Tuning a minibinder against a lipocalin-like protein

The target was a lipocalin-like domain-containing protein from Cytophagales, possibly a single domain of it: MSPHKLFWTALLIMLNVACSQSDDAVAPATEATLSADINGQSFTTGSAVSTYEKATKRLTVTGSTNTHQVGFTLVDFSGASAITLEDRLSNKSTGSYVDVKKNTMYTIQGGRTGTVTVTRFSGNVIEGTFSLKTYNSGDKTEVVVSNGQFKMPVENL

The starting design was a 67-residue minibinder: MSEKDLKILAELKDELKKGKVDVFYVDPDDNLHILFLAGDDIIKLPFKNKKEAKEFLKKVVKIRALR

Predicted complex (target, then binder):
Amino acid sequence: MSPHKLFWTALLIMLNVACSQSDDAVAPATEATLSADINGQSFTTGSAVSTYEKATKRLTVTGSTNTHQVGFTLVDFSGASAITLEDRLSNKSTGSYVDVKKNTMYTIQGGRTGTVTVTRFSGNVIEGTFSLKTYNSGDKTEVVVSNGQFKMPVENL
Amino acid sequence: MSEKDLKILAELKDELKKGKVDVFYVDPDDNLHILFLAGDDIIKLPFKNKKEAKEFLKKVVKIRALR
């Protein structure tokens, strides 16, 4: 087809003609999303980012707003799998929740665990489900993250 | 990358090598930053664009890969 404007080109240049012969990967990139229930309250964000460190085989997933940040790190990661999230001090896969307004970190500890099921790690996309129970010893409260779902592009490092 | 950013990496080097620091790339409401969860500390390093943040993350990977 003709080199008419990519949708992005039309936005940036303010040119009024659908003509540019750049590569026409016009199909939208995979939208980034992460959702879960945080202590029973629904949480959904498009500010979801994954990174993969091939040299160390560490994969991260995080979703955040100005009030909540949920994330996990998978170690020795190479593909679709079911992973247990463990105590932060274990040096294994783990997860966390941050209450952004209180600047308070909740981590997996005290016999708590979580899970991540990665159903896709291909085409620079990661997708799956997760849950975790976290705790903060300073305020002695638990934050339970349940019904987690994620899909996002992976930033390879 | 600022001298403050490099100082943070130097201070966290041993814990990064031990796998004791979670490092996340976050961008809520176009507020791009790198978040370190280290012990009980939450450290936020803001970046003005994705390129600079990614360059910084590559240095984190390099530190973790040292043995």

The site lay across the target's strands and neighbouring loops. The binder's first strand covered a threonine-rich surface, its second and third strands met target Val98 and Met105, and its second helix faced target Glu53, Glu155 and Leu157. All structures and outcomes here were computed predictions, with no experimental check. Each trial altered the best design so far, called the incumbent.

Trial 1. Against the target, F24A/I42P made for a far worse predicted binder. Binder Phe24 had rested on target Thr60, Thr62, Gly71 and Phe72, and binder Ile42 on target Val98 and Asn103 through Met105. No reliable pose remained. Both replacements removed hydrophobic bulk, and proline can disrupt a strand, so either could have been responsible.

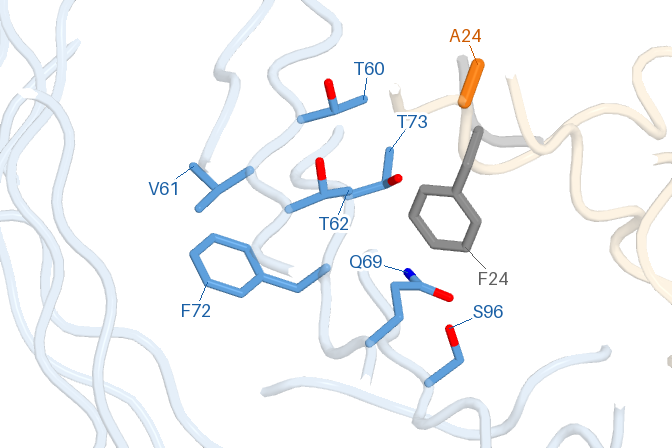
F24A near target Thr60, Thr62 and Phe72, with the old side chain gray, the new one orange and target residues blue. In every panel, a dashed line is a polar contact in that particular model; the description keeps to bonds found in a majority of the models.

Trial 2. Following R64D, the binder was predicted to bind far more weakly. Binder Arg64 had formed a salt bridge with target Glu53, despite lying against the like-charged target Arg58. The variant could not be placed confidently, plausibly because aspartate turned the attraction to Glu53 into repulsion.

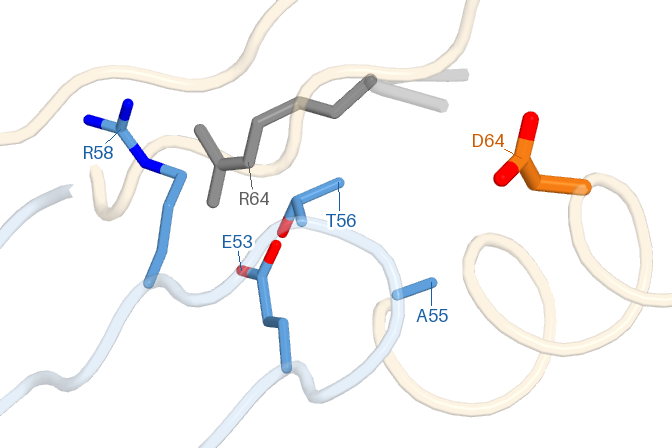
R64D laid onto the earlier pose, near target Glu53 and Arg58.

Trial 3. Under K20Q/D40F/L57Q/V61S, the modelled interaction was strongly disfavoured. Binder Leu57 and Val61 had covered target Leu157, while binder Lys20 hydrogen-bonded to the backbone of target Leu89. No dependable complex emerged. Making the helix face polar may have hurt, but no replacement was tested separately.

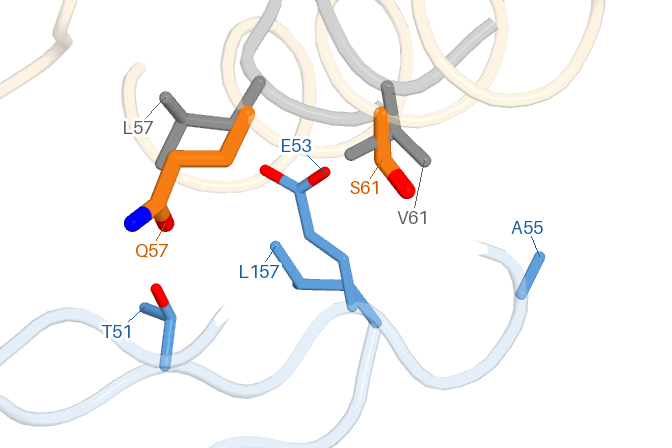
V61S and L57Q near target Glu53 and Leu157.

Trial 4. The F24T/L35Q/D40Y/A65K variant was expected to bind more weakly than the incumbent. Binder Thr24 only grazed the surface that the ring had covered. Binder Gln35 hydrogen-bonded to target Gln69, binder Tyr40 reached target Arg88, Leu89 and Thr107, and binder Lys65 met target Ala55, but these gains apparently fell short of compensating.

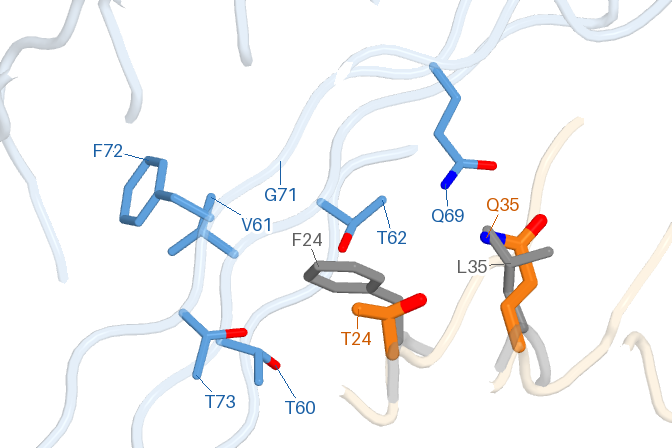
F24T and L35Q near target Thr62, Gln69 and Phe72.

Trial 5. Judged against the incumbent, F24V conferred greatly diminished predicted binding. Valine merely brushed target Thr62, the pose shifted, and hydrogen bonds to target Thr73 and Ser47 disappeared. Hydrophobicity alone seemed insufficient: a broad ring probably filled the space over target Gly71, which has no side chain.

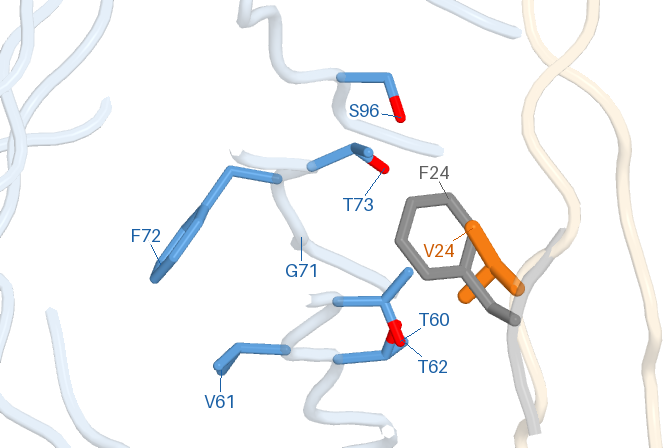
F24V near target Thr62, Gly71 and Phe72.

Trial 6. K20N/D40W/K50E/R64W made for a far worse binder in the prediction. It removed the positive charges of binder Lys50 and Arg64, the respective partners of target Glu155 and Glu53, and left no trustworthy pose. Lost charge pairing was a likely cause, though the loop replacements could also have contributed.

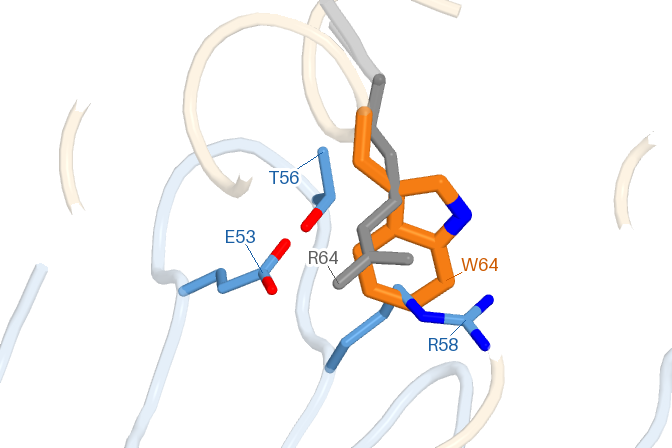
R64W laid onto the earlier pose, near target Glu53 and Arg58.

Trial 7. Following Y25I, the binder was predicted to bind more strongly, and it became the incumbent. Isoleucine kept tyrosine's contacts with target Val49 and Thr51 but gave up target Glu155, against which binder Lys54 now packed. A compact, branched hydrophobic residue, well suited to a strand, apparently fitted this small patch better.

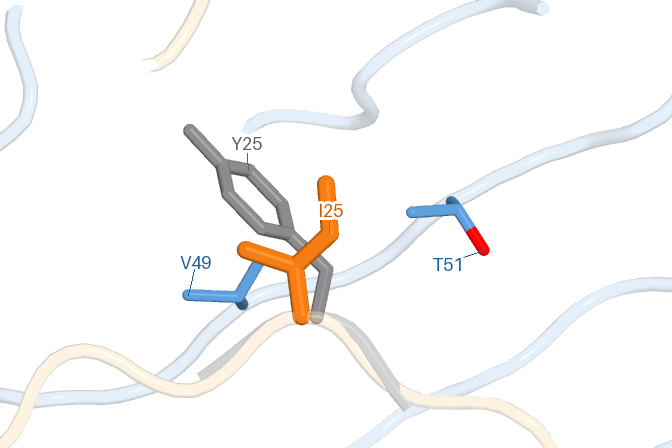
Y25I near target Val49 and Thr51, with the old binder laid onto the new pose.

Trial 8. Under I42G/L57V, the computed interaction was heavily disfavoured. Binder Val57 still touched target Leu157, but binder Gly42 kept only a faint contact with target Met105. The pose moved, breaking the salt bridge from binder Asp22 to target Arg88. The vacated hydrophobic patch seemed the likelier cause.

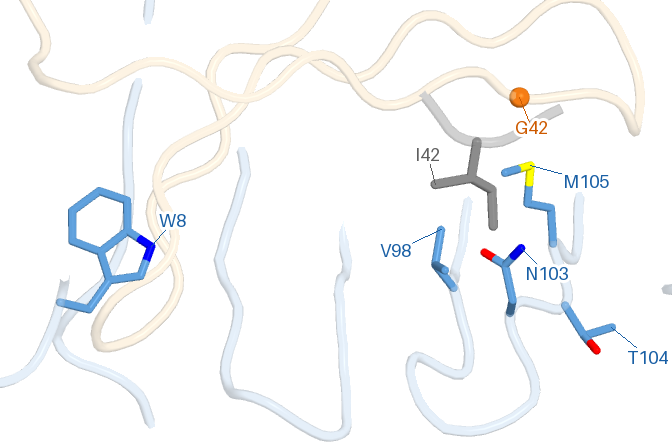
I42G near target Val98, Asn103 and Met105.

Trial 9. The K50N/V61E variant was expected to bind far more weakly than the incumbent. Binder Lys50 had paired with target Glu155, and binder Val61 had lain against target Glu53 and Leu157. The new pose was too uncertain to interpret, but losing a positive charge and adding a negative one probably suited this acidic region poorly.

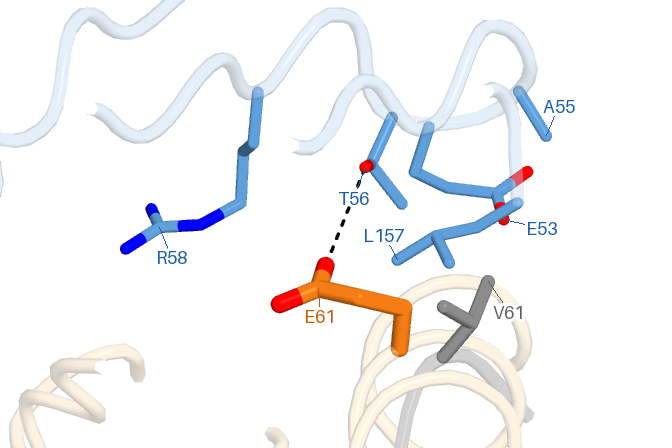
V61E near target Glu53, Arg58 and Leu157.

Trial 10. Judged against the incumbent, E11R/L12K/V23A/P46E conferred much poorer predicted binding. Of these binder positions, only 23 even skimmed the target, at Thr60, both before and after. Direct contacts therefore did not explain the result. Losses elsewhere, at target Arg88, Leu89 and Gly71, might have reflected a disturbed binder fold.

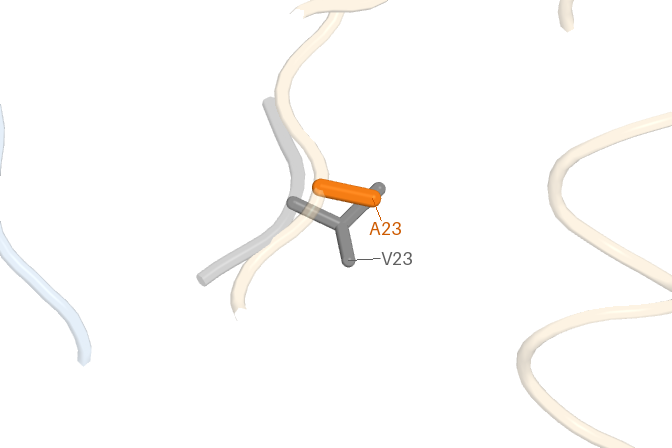
V23A, with no target residue close enough to be drawn.

Trial 11. Against the target, R64F made for a far worse predicted binder. Phenylalanine offered bulk but could not replace the salt bridge to target Glu53, and no convincing pose formed. Together with trial 2, this suggested that binder position 64 needed its positive charge.

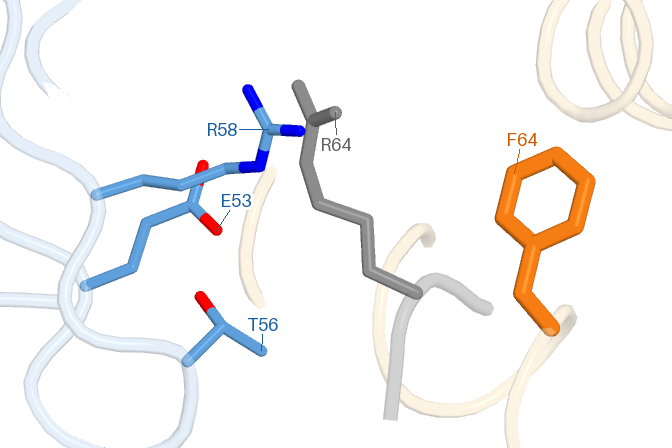
R64F laid onto the earlier pose, near target Glu53 and Arg58.

Trial 12. Following I25N, modelled binding was far weaker. Asparagine retained target Val49 but lost target Thr51, and binder Asp22 let go of target Thr73 and Arg88. A small polar amide presumably covered the patch less well than either isoleucine or the tyrosine ring.

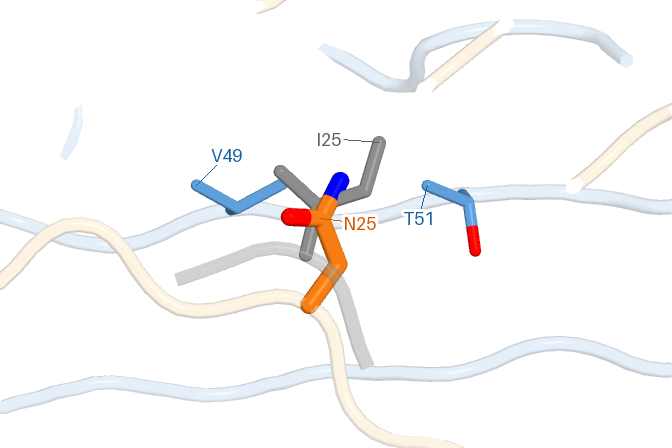
I25N near target Val49 and Thr51.

Trial 13. Under E11L/K54S/L57Y/V61Y, the predicted interaction was sharply disfavoured. Binder Lys54, Leu57 and Val61 had all gathered around target Leu157, with the lysine also bridging to target Glu155. The variant had no reliable placement. Lost charge and crowding by the tyrosines were both possible explanations.

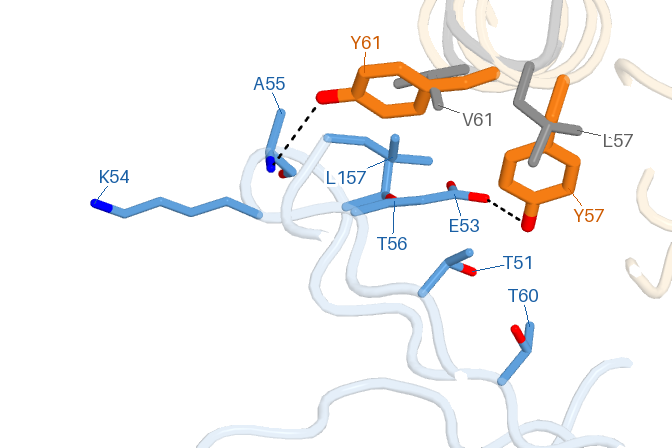
V61Y and L57Y near target Thr51, Glu53 and Leu157.

Trial 14. The D27I/D40E variant was expected to bind more tightly than the incumbent, and took its place. Binder Ile27 kept the backbone hydrogen bond to target Ser47 and added packing against target Val49, while binder Val26 gained target Thr62. Binder Glu40, like the aspartate before it, hardly reached target Met105. Extra hydrophobic cover on Val49 was the likelier benefit, although it was not isolated.

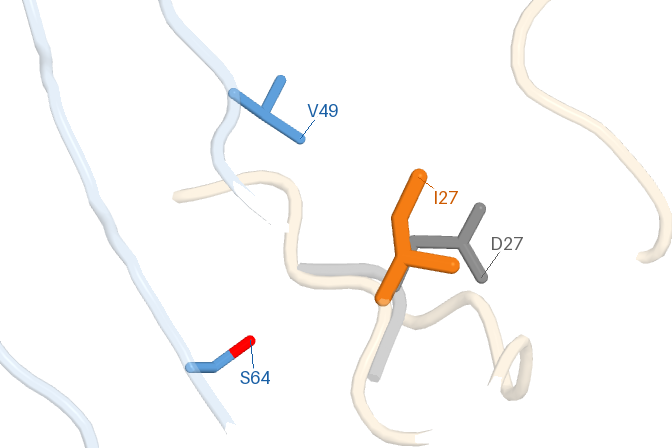
D27I near target Val49 and Ser64.

Trial 15. Judged against the incumbent, L12N/I42K conferred greatly reduced computed binding. Binder Lys42 hydrogen-bonded to target Asn103 and still touched target Met105, but lost isoleucine's packing on target Val98 and Thr104. Binder position 12 had no steady target contact in either form, though an effect on folding remained possible.

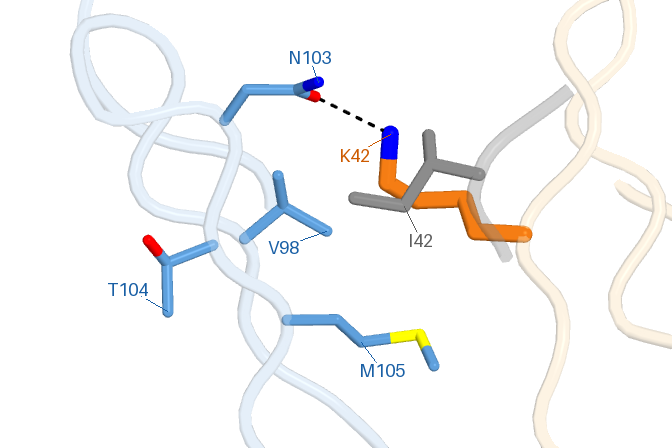
I42K near target Val98, Asn103 and Met105.

Trial 16. I42K alone made for a far worse predicted binder. The same exchange of contacts recurred at position 42, so L12N was not needed for a large loss. A hydrogen bond to target Asn103 apparently could not repay the loss of hydrophobic packing around target Val98.

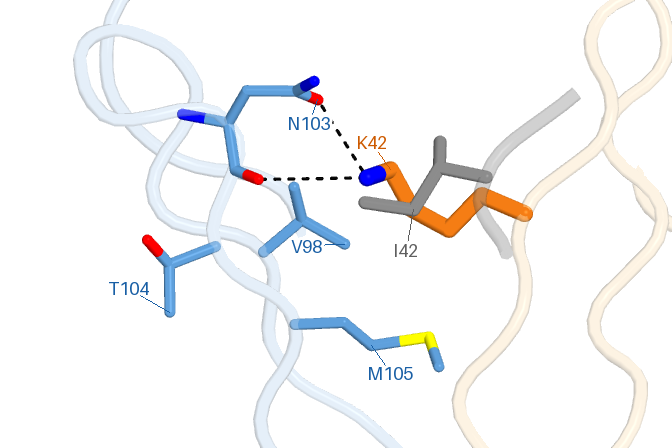
I42K beside target Val98, Asn103, Thr104 and Met105.

Trial 17. Following K20L/P28Q/H33Y/F36L, the binder was predicted to bind more strongly, and all four replacements were carried forward. Binder Lys20 had by then only glancing contacts, whereas Leu20 packed against target Leu89 and made a backbone hydrogen bond to target Arg88. Binder Gln28 kept target Thr65 and added target Val100, while binder Ile27 moved its backbone hydrogen bond from target Ser47 to Ser64. Binder positions 33 and 36 made no lasting target contact, and no single replacement could be credited.

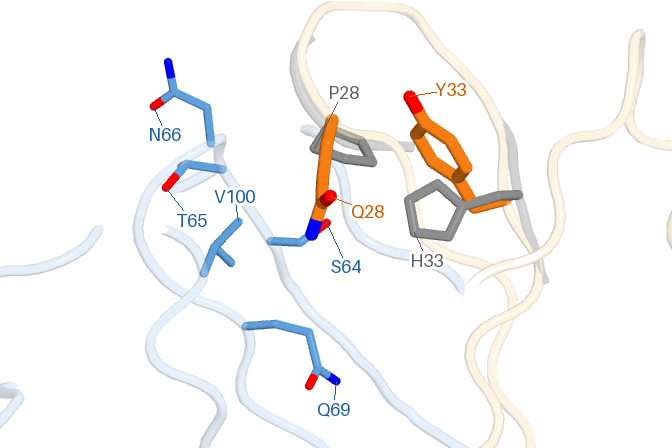
P28Q and H33Y, with target Ser64, Thr65 and Val100.

Trial 18. Under V21L/K54Y, the modelled interaction was disfavoured. Binder Tyr54 still lay against target Glu155 but lost lysine's salt bridge to it and the contact with target Leu157. Binder Lys50 lost its bridge too, while binder position 21 stayed peripheral. Leaving Glu155 without these charged partners probably accounted for the decline.

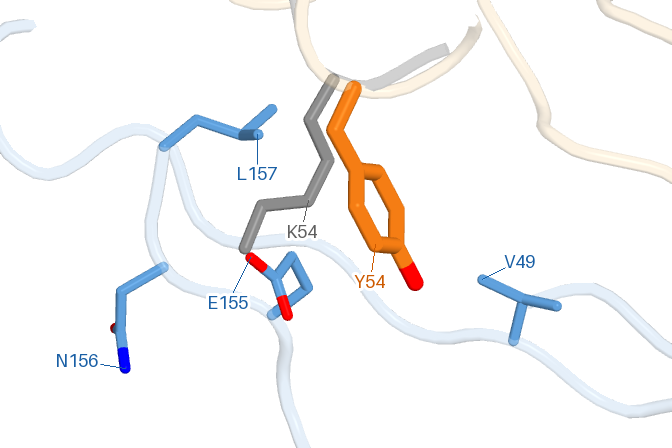
K54Y near target Glu155 and Leu157.

Trial 19. The F24I/K54Y variant was expected to bind far more weakly than the incumbent. Binder Ile24 kept target Thr60 and Thr62 but missed target Val61, Gly71 and Phe72. Binder Tyr54 touched target Glu155 and Leu157 without a salt bridge. The steeper fall than in trial 18 pointed to the missing phenylalanine ring, in agreement with trial 5.

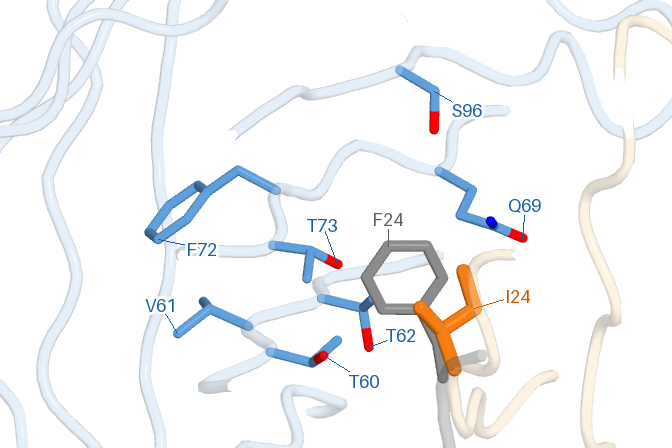
F24I near target Thr60, Thr62 and Phe72.

The best design came from trial 17 and carried K20L/Y25I/D27I/P28Q/H33Y/F36L/D40E. It was predicted to be far better than the start, with a confidently modelled interface. Its sequence was: MSEKDLKILAELKDELKKGLVDVFIVIQDDNLYILLLAGEDIIKLPFKNKKEAKEFLKKVVKIRALR

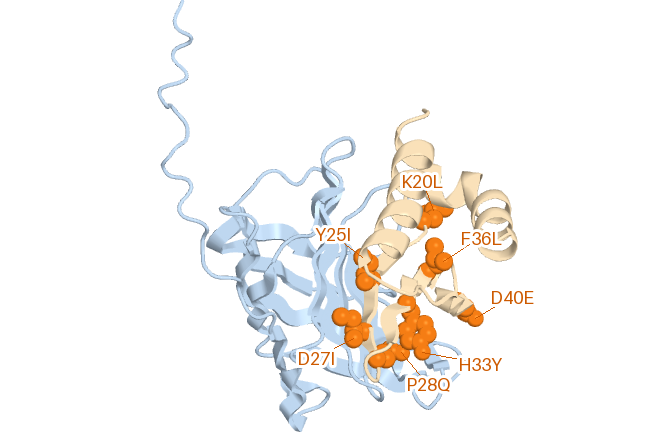
The whole final complex, with the target pale blue, the binder pale orange and side chains that differ from the start as orange spheres.

The predictions favoured a binder with two hydrophobic anchors: the Phe24 ring across target Thr60 to Thr62, Gly71 and Phe72, and Ile42 against target Val98 and Met105. They also favoured isoleucines at binder positions 25 and 27 around target Val49, and binder Leu20 and Gln28 against the target's loops, although only Ile25 among these was tested alone. On the helix, the preferred pattern placed binder Arg64 opposite target Glu53, binder Lys50 and Lys54 opposite target Glu155, and the aliphatic binder Leu57 and Val61 on target Leu157, with the clearest evidence for Arg64.

The predictions argued against smaller, non-aromatic residues at binder position 24, a small polar residue at 25, a charged or missing side chain at 42, and removal of the helix's target-facing positive charges. New polar contacts were no assurance of progress: a salt bridge from binder Asp22 to target Arg58 appeared repeatedly, but only in variants predicted to bind more weakly.